User: What is the starting design, and how does it sit on its target?

The target, a NIPSNAP domain-containing protein from Paenibacillus solanacearum, or possibly one domain of it: MCIVFVEYKIGAEHREAYVSWMRGMQAAHPQMEWYEGTEQPGLFVEIWHGLRGEPYRAMQAARRGEEVRQPEWQGWDAMVPWVPGGKDKIHIWQFEKVK

The starting antibody Fv, numbered sequentially along each chain: VH: QVQLQESGPGLVKPSETLSLTCTVSGFTGSNSQFSWIRQPPGKGLEWIGYIVGDEIPIFHSPLKSRVTISVDTSKNQFSLKLSSVTAADTAVYYCAKHGAYFSSELGMYKVEIYWGQGTLVTVSS VL: DIQMTQSPSSLSASVGDRVTITCRASENIDHRLAWYQQKQGKAPKLLLYAADFLADGVPSRFSGSGSGTDYTLTISSLQPEDFATYFCQHSSVFSRTFGQGTKLEIK

In silico complex, binder last:
Amino acid sequence: MCIVFVEYKIGAEHREAYVSWMRGMQAAHPQMEWYEGTEQPGLFVEIWHGLRGEPYRAMQAARRGEEVRQPEWQGWDAMVPWVPGGKDKIHIWQFEKVK
Amino acid sequence: QVQLQESGPGLVKPSETLSLTCTVSGFTGSNSQFSWIRQPPGKGLEWIGYIVGDEIPIFHSPLKSRVTISVDTSKNQFSLKLSSVTAADTAVYYCAKHGAYFSSELGMYKVEIYWGQGTLVTVSS
Amino acid sequence: DIQMTQSPSSLSASVGDRVTITCRASENIDHRLAWYQQKQGKAPKLLLYAADFLADGVPSRFSGSGSGTDYTLTISSLQPEDFATYFCQHSSVFSRTFGQGTKLEIK
């Protein structure tokens, strides 16, 4: 089993818009869990379960602002203006379960 | 349009294995979630389990020891096996697909759930 | 597992009435809630998701509200085709729980 971990900050002035938008994005991608840091307000983490191969690369491309043909990965660039430092501050890592 | 159809035996003997297949047509896309849900006659809906792509399925905890869900992407089919059945497993069984598409008109995703017609499985001697 | 409790279990109403159905979760579910309509002998139909997002093809007389543990489905002016059973569902990666249902009958 693998997970994809996505981490970024959301500017405090954008939090309300981000949260409202992300509720819709999470509903469209139910394999994703969504968290905020308990000691770091405005730091958000997404945990994507089972995202690997082409779907993982498509999600990465979408989060980096590349054009993505898959309809399920469109629209993710809407959050970039809310991230201090822009898309380069959206950190994405894939992890495998330790065997 | 996305269409799902359940198939399999409508009558299963106690202690045997209930086996159903869902055939999906009109499907495109890489990030699909497939579920099995059941409804005992005159009662509410019970989620059985789901699978995303070809990953490990996730099951409703009380059923976990008896349930297998698998996908054959080459045939656009996903399957349910429920072992050691009793009369309590008599229900209408539905397969369902979680779908989402981006609406350029709205600038946002729309969620849809596609359901099969359901198939009654009776567990009886 | 998270429990979902619907109120009322059944409801009688007339065409044109405003109807509300509530769903209470055993813990905070953060708007991860859907509403379904099921007519007798048919598969369920999605009405709302993410607590208040309207699904395609669903009339605007249907609306959702709520947060935390308490959620509400509202039908603003009941139509003859709205007599059905309604279910809420919490949905997370590891848990999918339906409420017990609310049967809406003609008065």
């Amino acid at each position: 089993m693998c997970i994809v971990f996505v981490e970024y900050k959301i500017g405090a002035e954008h939090r309300e818009a981000y949260v409202s938008w992300m509720r819709g994005m999470q509903a469209a991608h139910p394999q994703m869990e969504w968290y905020e840091g308990t000691e770091q307000p405005g730091l958000f983490v997404e945990i994507w379960h089972g995202l690997r191969g082409e779907p993982y690369r498509a999600m990465q491309a979408a989060r980096r602002g590349e054009e993505v043909r898959q309809p399920e990965w469109q629209g993710w660039d809407a959050m970039v203006p809310w991230v201090p430092g822009g898309k380069d501050k959206i950190h994405i890592w894939q992890f495998e379960k330790v065997k | 349009q996305v269409q799902l159809q359940e198939s399999g035996p409508g009558l299963v003997k106690p202690s045997e294995t209930l086996s159903l297949t869902c055939t999906v047509s009109g499907f495109t896309g890489s990030n699909s979630q497939f579920s099995w849900i059941r409804q005992p006659p005159g009662k509410g809906l019970e989620w059985i389990g789901y699978i995303v792509g070809d990953e490990i399925p996730i099951f409703h905890s009380p059923l976990k020891s008896r349930v297998t869900i698998s996908v054959d992407t080459s045939k656009n089919q996903f399957s349910l096996k429920l072992s050691s059945v009793t009369a309590a497993d008599t229900a209408v069984y539905y397969c369902a697909k979680h779908g989402a598409y981006f609406s350029s008109e709205l600038g946002m995703y729309k969620v849809e759930i596609y359901w099969g017609q359901g198939t009654l499985v009776t567990v009886s001697s | 597992d998270i429990q979902m409790t619907q109120s009322p279990s059944s409801l009688s109403a007339s065409v044109g009435d405003r109807v509300t159905i509530t769903c209470r979760a055993s813990e905070n579910i953060d708007h991860r809630l859907a509403w379904y309509q099921q007519k007798q002998g048919k598969a369920p139909k999605l009405l709302l998701y993410a607590a208040d997002f309207l699904a395609d093809g669903v009339p605007s007389r249907f609306s959702g509200s709520g947060s935390g543990t308490d959620y509400t489905l509202t039908i603003s002016s009941l139509q003859p085709e709205d007599f059905a059973t309604y279910f809420c569902q919490h949905s997370s990666v590891f848990s999918r729980t339906f409420g017990q249902g609310t049967k809406l009958e003609i008065k």

Expert: The structures and outcomes here are all computed predictions, with nothing measured. Heavy-chain CDR-H3 lies against the target helix bearing Ala27 and Ala28, and reaches the target loop around Gln74. The light chain meets Arg23 on that helix, where its Asp52 forms a salt bridge, and the strand residues Glu33 and His49.

User: What happens with asparagine in place of light-chain Asp30 and phenylalanine in place of light-chain Val93? Asp30 has no stable contact, while Val93 rests on target Gln31, Glu33 and His49.

Expert: This mutant scores above the starting design and becomes the incumbent. Phe93 keeps those partners, reaches target Met1 and hydrogen-bonds to Glu33 through its backbone. Asn30 grazes target Trp34, and light-chain Arg32 gains a salt bridge with Glu33. The larger ring or the lost negative charge could be responsible.

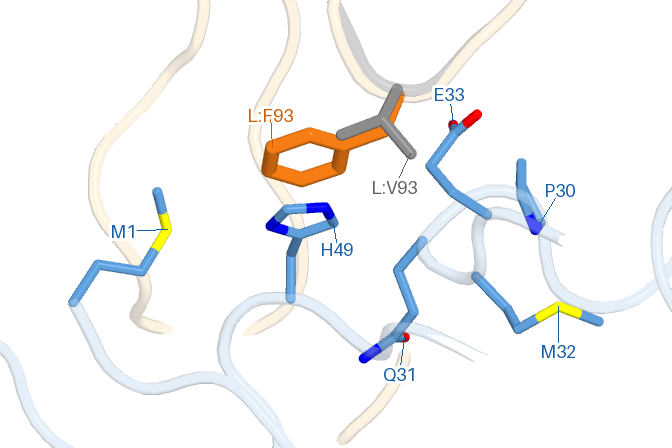
Phenylalanine in place of light-chain Val93 near target Met1, Gln31, Glu33 and His49, with the old side chain gray, the new orange and the target blue. Only one of the repeated predictions is pictured each time, with dashes for its possible hydrogen bonds; a bond that most other predictions lack is treated as absent in the text.

User: What about tryptophan in place of heavy-chain Phe102, arginine in place of light-chain Phe53 and valine in place of light-chain Phe93? Phe102 touches target Gln74 and Gly75, and Phe53 covers Gly24.

Expert: It scores level with the incumbent and is not kept. Trp102 has the same partners, Arg53 bonds to the backbone of target Ser20, and Val93 retains only Gln31 and His49. Gains and losses may cancel.

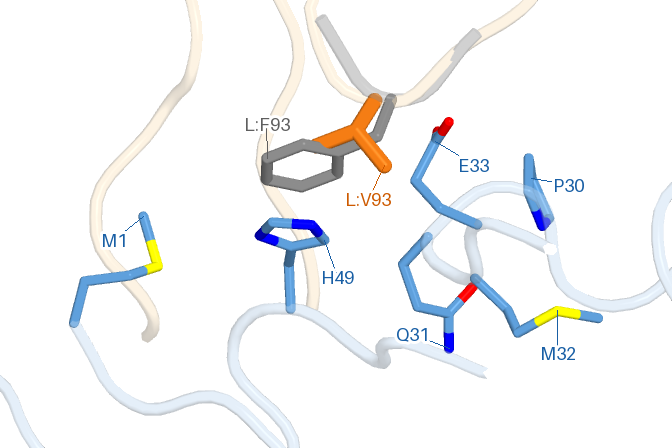
Valine in place of light-chain Phe93 near target Met1, Gln31, Glu33 and His49.

User: And aspartate in place of heavy-chain Asn31, with arginine in place of light-chain Tyr49? Asn31 brushes target Gln31 and Glu72, and Tyr49 lies on Ala27.

Expert: The mutant scores far below the incumbent. Its placement on the target is too uncertain to read contacts from. A charge may be a poor substitute for a ring over Ala27, but either mutation could be the cause.

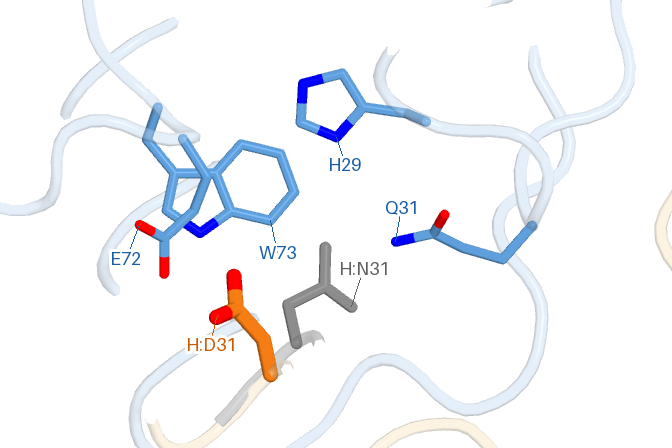
Aspartate in place of heavy-chain Asn31 near target Gln31 and Glu72.

User: Take tyrosine in place of heavy-chain Ser30, asparagine in place of heavy-chain His98 and leucine in place of light-chain Ala50. Ser30 skims target Pro55 and Glu72. His98 bonds to the Ala27 backbone and touches Ala28 and Pro30, while Ala50's backbone bonds to Arg23.

Expert: Together they score far below the incumbent. Tyr30 meets target Glu72 and Leu50 meets Gln26 and Ala27, but Asn98 holds nothing steadily. Losing the histidine's hydrogen bond and flat ring plausibly outweighs the additions.

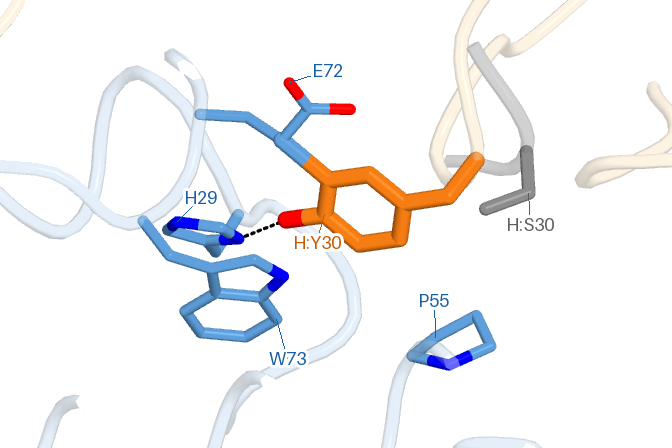
Tyrosine in place of heavy-chain Ser30 near target Pro55 and Glu72.

User: How about lysine in place of heavy-chain Asn31 and arginine in place of light-chain Ser92, which lightly touches target Pro30 and Glu33?

Expert: This pair also scores far below. Lys31 only brushes target Pro55 and Arg92 only Tyr35, while heavy-chain Glu55 loses its salt bridge to target Arg52. Mutants with either charge at heavy-chain 31 fare badly, so a neutral residue may suit it, though neither mutation comes alone.

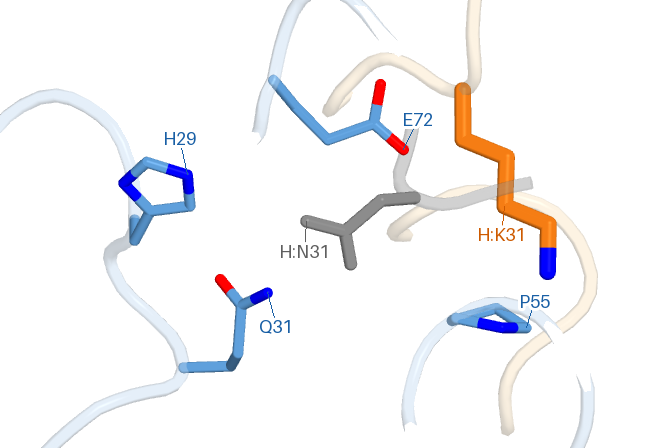
Lysine in place of heavy-chain Asn31 near target Gln31, Pro55 and Glu72.

User: What of tryptophan in place of light-chain Phe53, over target Gly24, and leucine in place of light-chain Phe94, against Glu33 and His49?

Expert: The result scores below the incumbent. Trp53 still covers Gly24 without gaining a partner, and Leu94 has no lasting contact. A flat ring probably reaches target His49 better than a branched chain does.

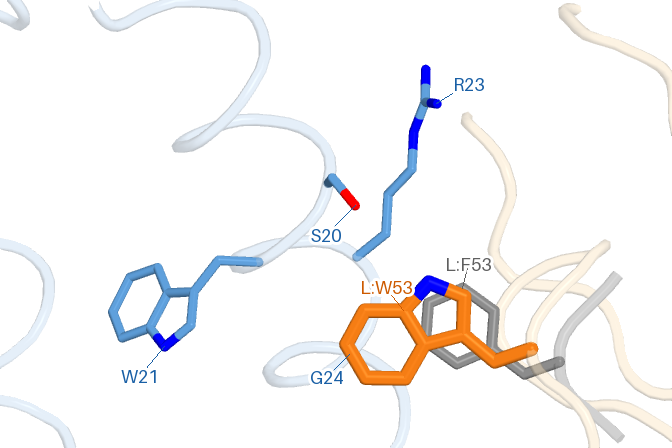
Tryptophan in place of light-chain Phe53 near target Arg23 and Gly24.

User: Suppose phenylalanine goes in place of heavy-chain His98, and isoleucine in place of both light-chain His31 and Phe53. His31 leans on target Arg23.

Expert: That scores below the incumbent. Phe98 keeps target Ala28 and Pro30 but cannot hydrogen-bond to the Ala27 backbone. Ile31 stays on Arg23, while Ile53 loses Gly24. Glycine leaves the helix surface exposed, which may favor a broad ring.

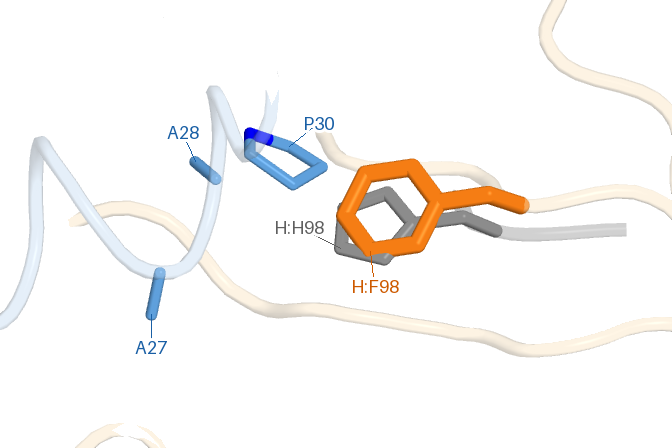
Phenylalanine in place of heavy-chain His98 near target Ala27, Ala28 and Pro30.

User: And valine in place of light-chain Phe93 with tyrosine in place of light-chain Phe94? Both rings touch target Glu33 and His49.

Expert: The mutant scores below the incumbent. Val93 gives up target Met1 and the bond to Glu33, Tyr94 touches only His49, and light-chain Arg32 loses its salt bridge. Since Val93 also appears in a level mutant, the added hydroxyl is a suspect, though unproven.

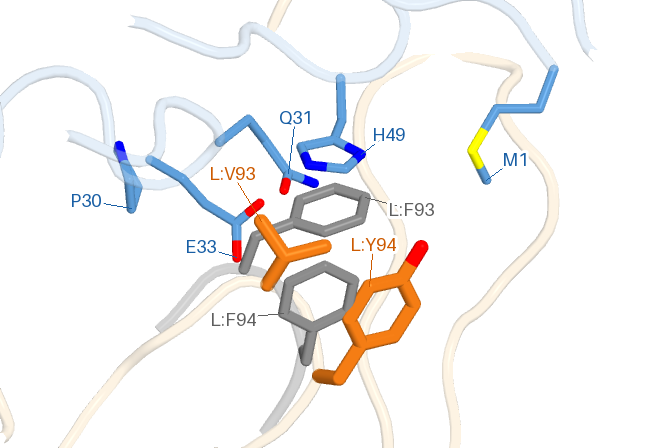
Valine and tyrosine in place of light-chain Phe93 and Phe94 near target Gln31, Glu33 and His49.

User: What about tyrosine in place of light-chain His31, on target Arg23, and isoleucine in place of light-chain Tyr49, on Ala27?

Expert: These score below the incumbent. Both keep their partners, while light-chain Phe93 trades its hold on target Glu33 for a backbone bond with Pro30. The contacts offer no clear explanation.

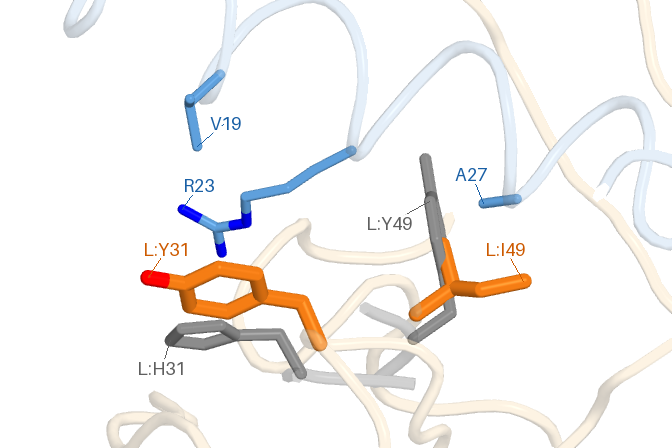
Tyrosine and isoleucine in place of light-chain His31 and Tyr49 near target Arg23 and Ala27.

User: Consider phenylalanine in place of heavy-chain Tyr109 and tryptophan in place of light-chain Phe93. Tyr109 nestles among target Met25, Ala28, His29, Glu72 and Gln74, bonding to the backbone from Pro71 to Gln74. Phe93 spans Met1, Gln31, Glu33 and His49.

Expert: It scores below the incumbent. Phe109 retains Met25, Ala28 and Glu72 but none of the hydrogen bonds, and Trp93 loses Met1. A bulky ring here may need its hydroxyl to satisfy the neighboring backbone.

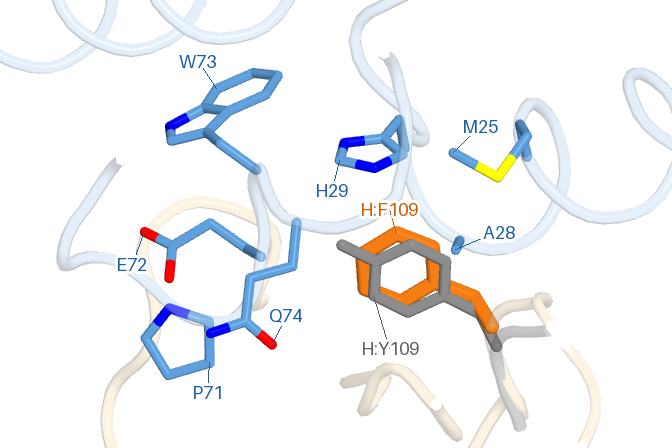
Phenylalanine in place of heavy-chain Tyr109 near target Met25, Ala28 and Pro71 through Gln74.

User: What if tryptophan goes in place of both heavy-chain Glu55 and Val111? Glu55 touches target Gly50 and pairs with Arg52, and Val111 sits on Ala27 and Ala28.

Expert: The double mutant scores below the incumbent. Trp55 meets target Gln31 instead, Trp111 keeps only Ala27, and heavy-chain His98 loses all its contacts. Bulk over the two alanines probably crowds the histidine off the helix.

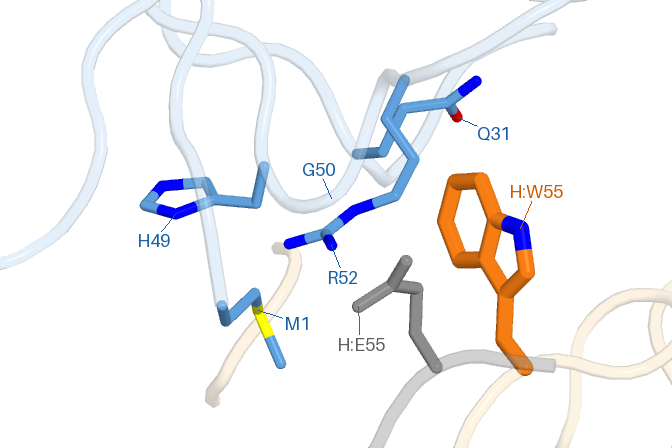
Tryptophan in place of heavy-chain Glu55 near target Gln31, Gly50 and Arg52.

User: How about tyrosine in place of heavy-chain Glu55, proline in place of heavy-chain Tyr109 and valine in place of light-chain Phe93? That involves the salt bridge to target Arg52, the bonds to the Pro71 to Gln74 backbone and the Met1 contact.

Expert: This mutant scores above the incumbent and replaces it, with all three mutations carried forward. Tyr55 lies against target Gly50 and Arg52, Pro109 touches Met25 and Glu72, and Val93 keeps Gln31, Glu33 and His49. Light-chain Arg32 now bonds to the backbone of target Pro30 and Met32. Proline may stiffen CDR-H3 and allow a closer fit, and a ring suits arginine's flat end. No single mutation can be credited, but Tyr109's hydrogen bonds appear dispensable in this combination.

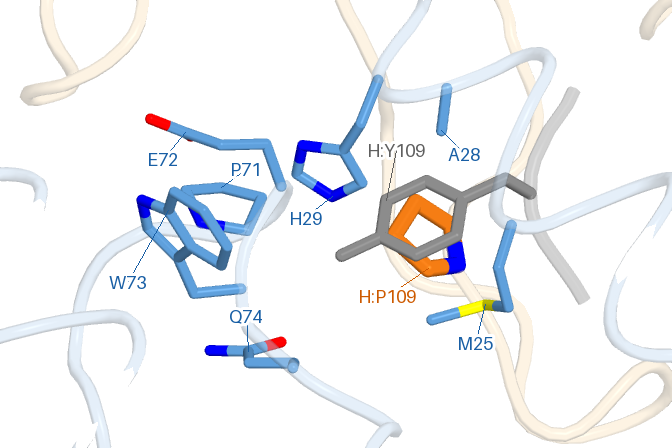
Proline in place of heavy-chain Tyr109 near target Met25, Ala28 and Glu72.

User: In heavy-chain CDR-H3, what about isoleucine in place of Ala100, tyrosine in place of Leu106 and phenylalanine in place of Gly107? Ala100 touches target Glu72, Leu106 has no steady partner, and Gly107 skims Trp21 and Gly75.

Expert: They score below the new incumbent. Ile100 adds target Ala28, but heavy-chain His98 loses it and Pro109 loses Glu72. Tyr106 finds no partner, and Phe107 only grazes target Trp21 and Ala78. The extra bulk seems mostly to displace existing contacts.

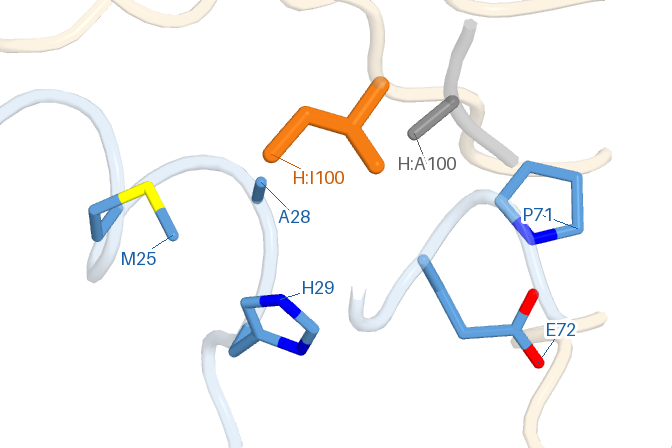
Isoleucine in place of heavy-chain Ala100 near target Ala28 and Glu72.

User: And alanine in place of both heavy-chain Gly29 and Ser30? Gly29 brushes target Glu72, while Ser30 touches Pro55 and bonds to Glu72 through its backbone.

Expert: The mutant scores about even with the incumbent, which stays. Neither alanine keeps a contact, and heavy-chain Asp54 gains a salt bridge with target Arg52. Either that compensates or this edge contributes little.

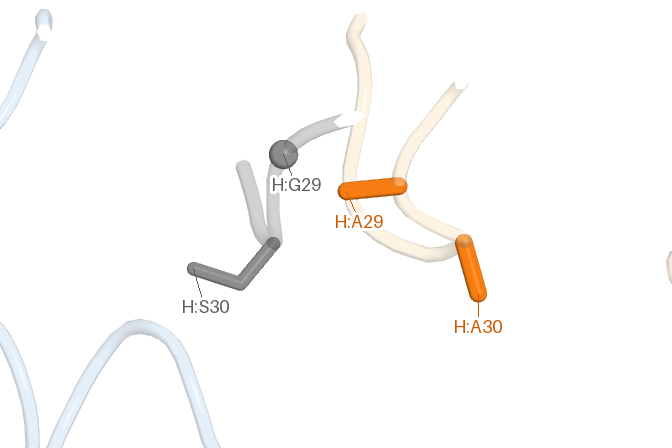
Alanine in place of heavy-chain Gly29 and Ser30, with the old binder laid onto the new pose and no target residue near enough to draw.

User: What about tryptophan in place of heavy-chain Phe102, now touching only target Gln74, and glycine in place of light-chain Ser92, which grazes Pro30?

Expert: This pair scores above the incumbent and takes over. Trp102 reaches target Trp21, Met25, Gln74, Gly75 and Ala78, while Gly92 has no stable contact. Heavy-chain Pro109 shifts toward target Gly24. The earlier Trp102, alongside Tyr109, reaches only Gln74 and Gly75, so proline may open room for it in this largely hydrophobic pocket. Glycine could also contribute through loop shape.

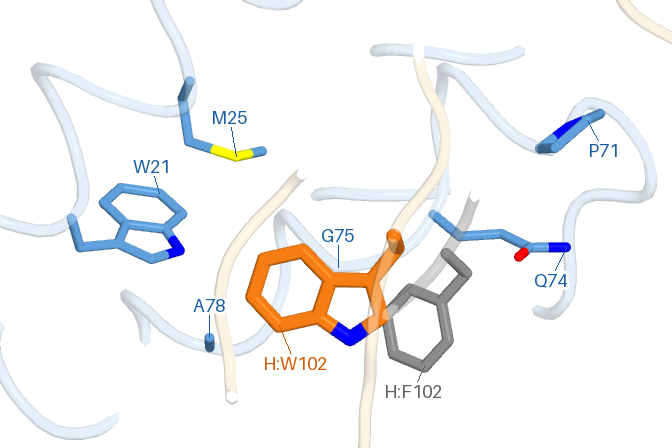
Tryptophan in place of heavy-chain Phe102 near target Trp21, Met25, Gln74, Gly75 and Ala78.

User: Take valine in place of that heavy-chain Trp102, aspartate in place of light-chain Ala50 and glutamine in place of light-chain Val93. Ala50 touches and bonds to target Arg23, and Val93 rests on Gln31 and His49.

Expert: The combination scores far below the incumbent. Asp50 gains a salt bridge with Arg23 and Gln93 a hydrogen bond to His49, but Val102 loses target Trp21, Met25 and Ala78. The new polar contacts apparently cannot make up for the emptied pocket.

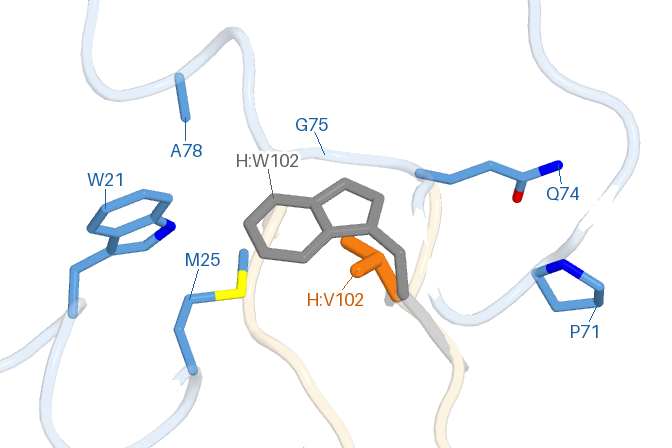
Valine in place of heavy-chain Trp102 near target Trp21, Met25, Gln74 and Ala78.

User: And isoleucine in place of both heavy-chain Gly107 and Met108, with leucine in place of heavy-chain Val111? Gly107 skims target Trp21, Met108 lies against it, and Val111 covers Ala27 and Ala28.

Expert: This mutant scores far below the incumbent. The new residues keep those partners, and Ile107's backbone even bonds to Trp21. However, heavy-chain Ser30, Gln33 and His98 lose their hydrogen bonds to target Glu72, Gln31 and Ala27. Larger or more branched residues may distort the loop's seating.

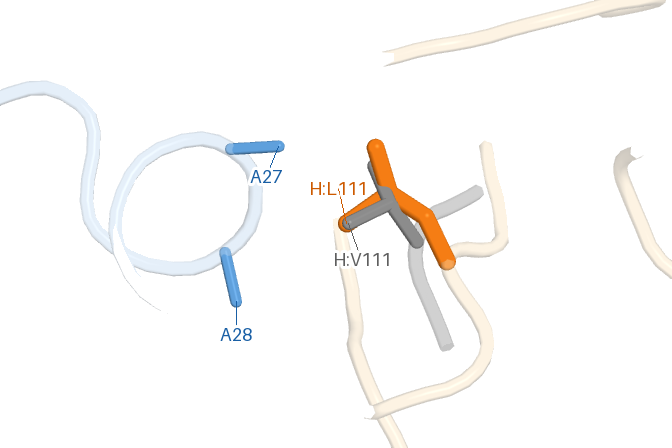
Leucine in place of heavy-chain Val111 near target Ala27 and Ala28.

User: Which design comes out best?

Expert: The one with heavy-chain Tyr55, Trp102 and Pro109 and light-chain Asn30 and Gly92, with light-chain Val93 restored. It scores far above the start, and its interface is predicted with confidence.

Its sequence: VH: QVQLQESGPGLVKPSETLSLTCTVSGFTGSNSQFSWIRQPPGKGLEWIGYIVGDYIPIFHSPLKSRVTISVDTSKNQFSLKLSSVTAADTAVYYCAKHGAYWSSELGMPKVEIYWGQGTLVTVSS VL: DIQMTQSPSSLSASVGDRVTITCRASENINHRLAWYQQKQGKAPKLLLYAADFLADGVPSRFSGSGSGTDYTLTISSLQPEDFATYFCQHSGVFSRTFGQGTKLEIK

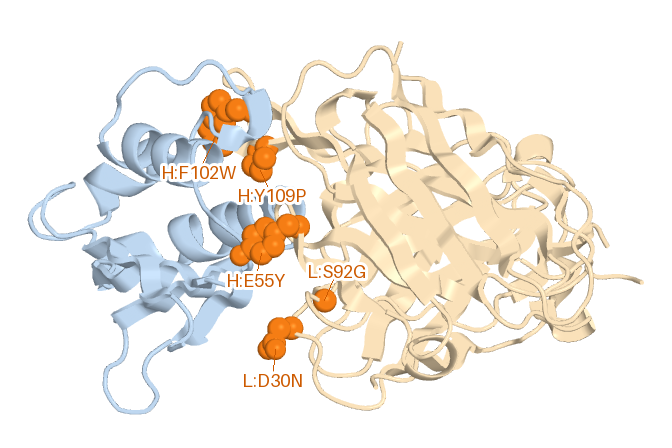
The whole final complex, with the target pale blue, the binder pale orange and side chains that differ from the start as orange spheres.

User: What does this target want from a binder?

Expert: The predictions favor close coverage of the target helix from Trp21 to Ala28. On the heavy chain, that means a large aromatic at 102 beside target Trp21 and Met25, a compact proline at 109, small residues at 100 and 111, and histidine at 98 bonding to the Ala27 backbone. Tyrosine at 55 suits target Gly50 and Arg52.

On the light chain, they favor rings at 49, 53 and 94 over target Ala27, Gly24 and His49. Asp52 pairs with target Arg23, Arg32 bonds to the backbone of Pro30 and Met32, and valine suffices at 93.

They disfavor extra bulk at heavy-chain 100, 107 and 111, charge at heavy-chain 31, and trading the filled pocket for polar contacts. Every mutant combines several mutations, so each preference remains an inference.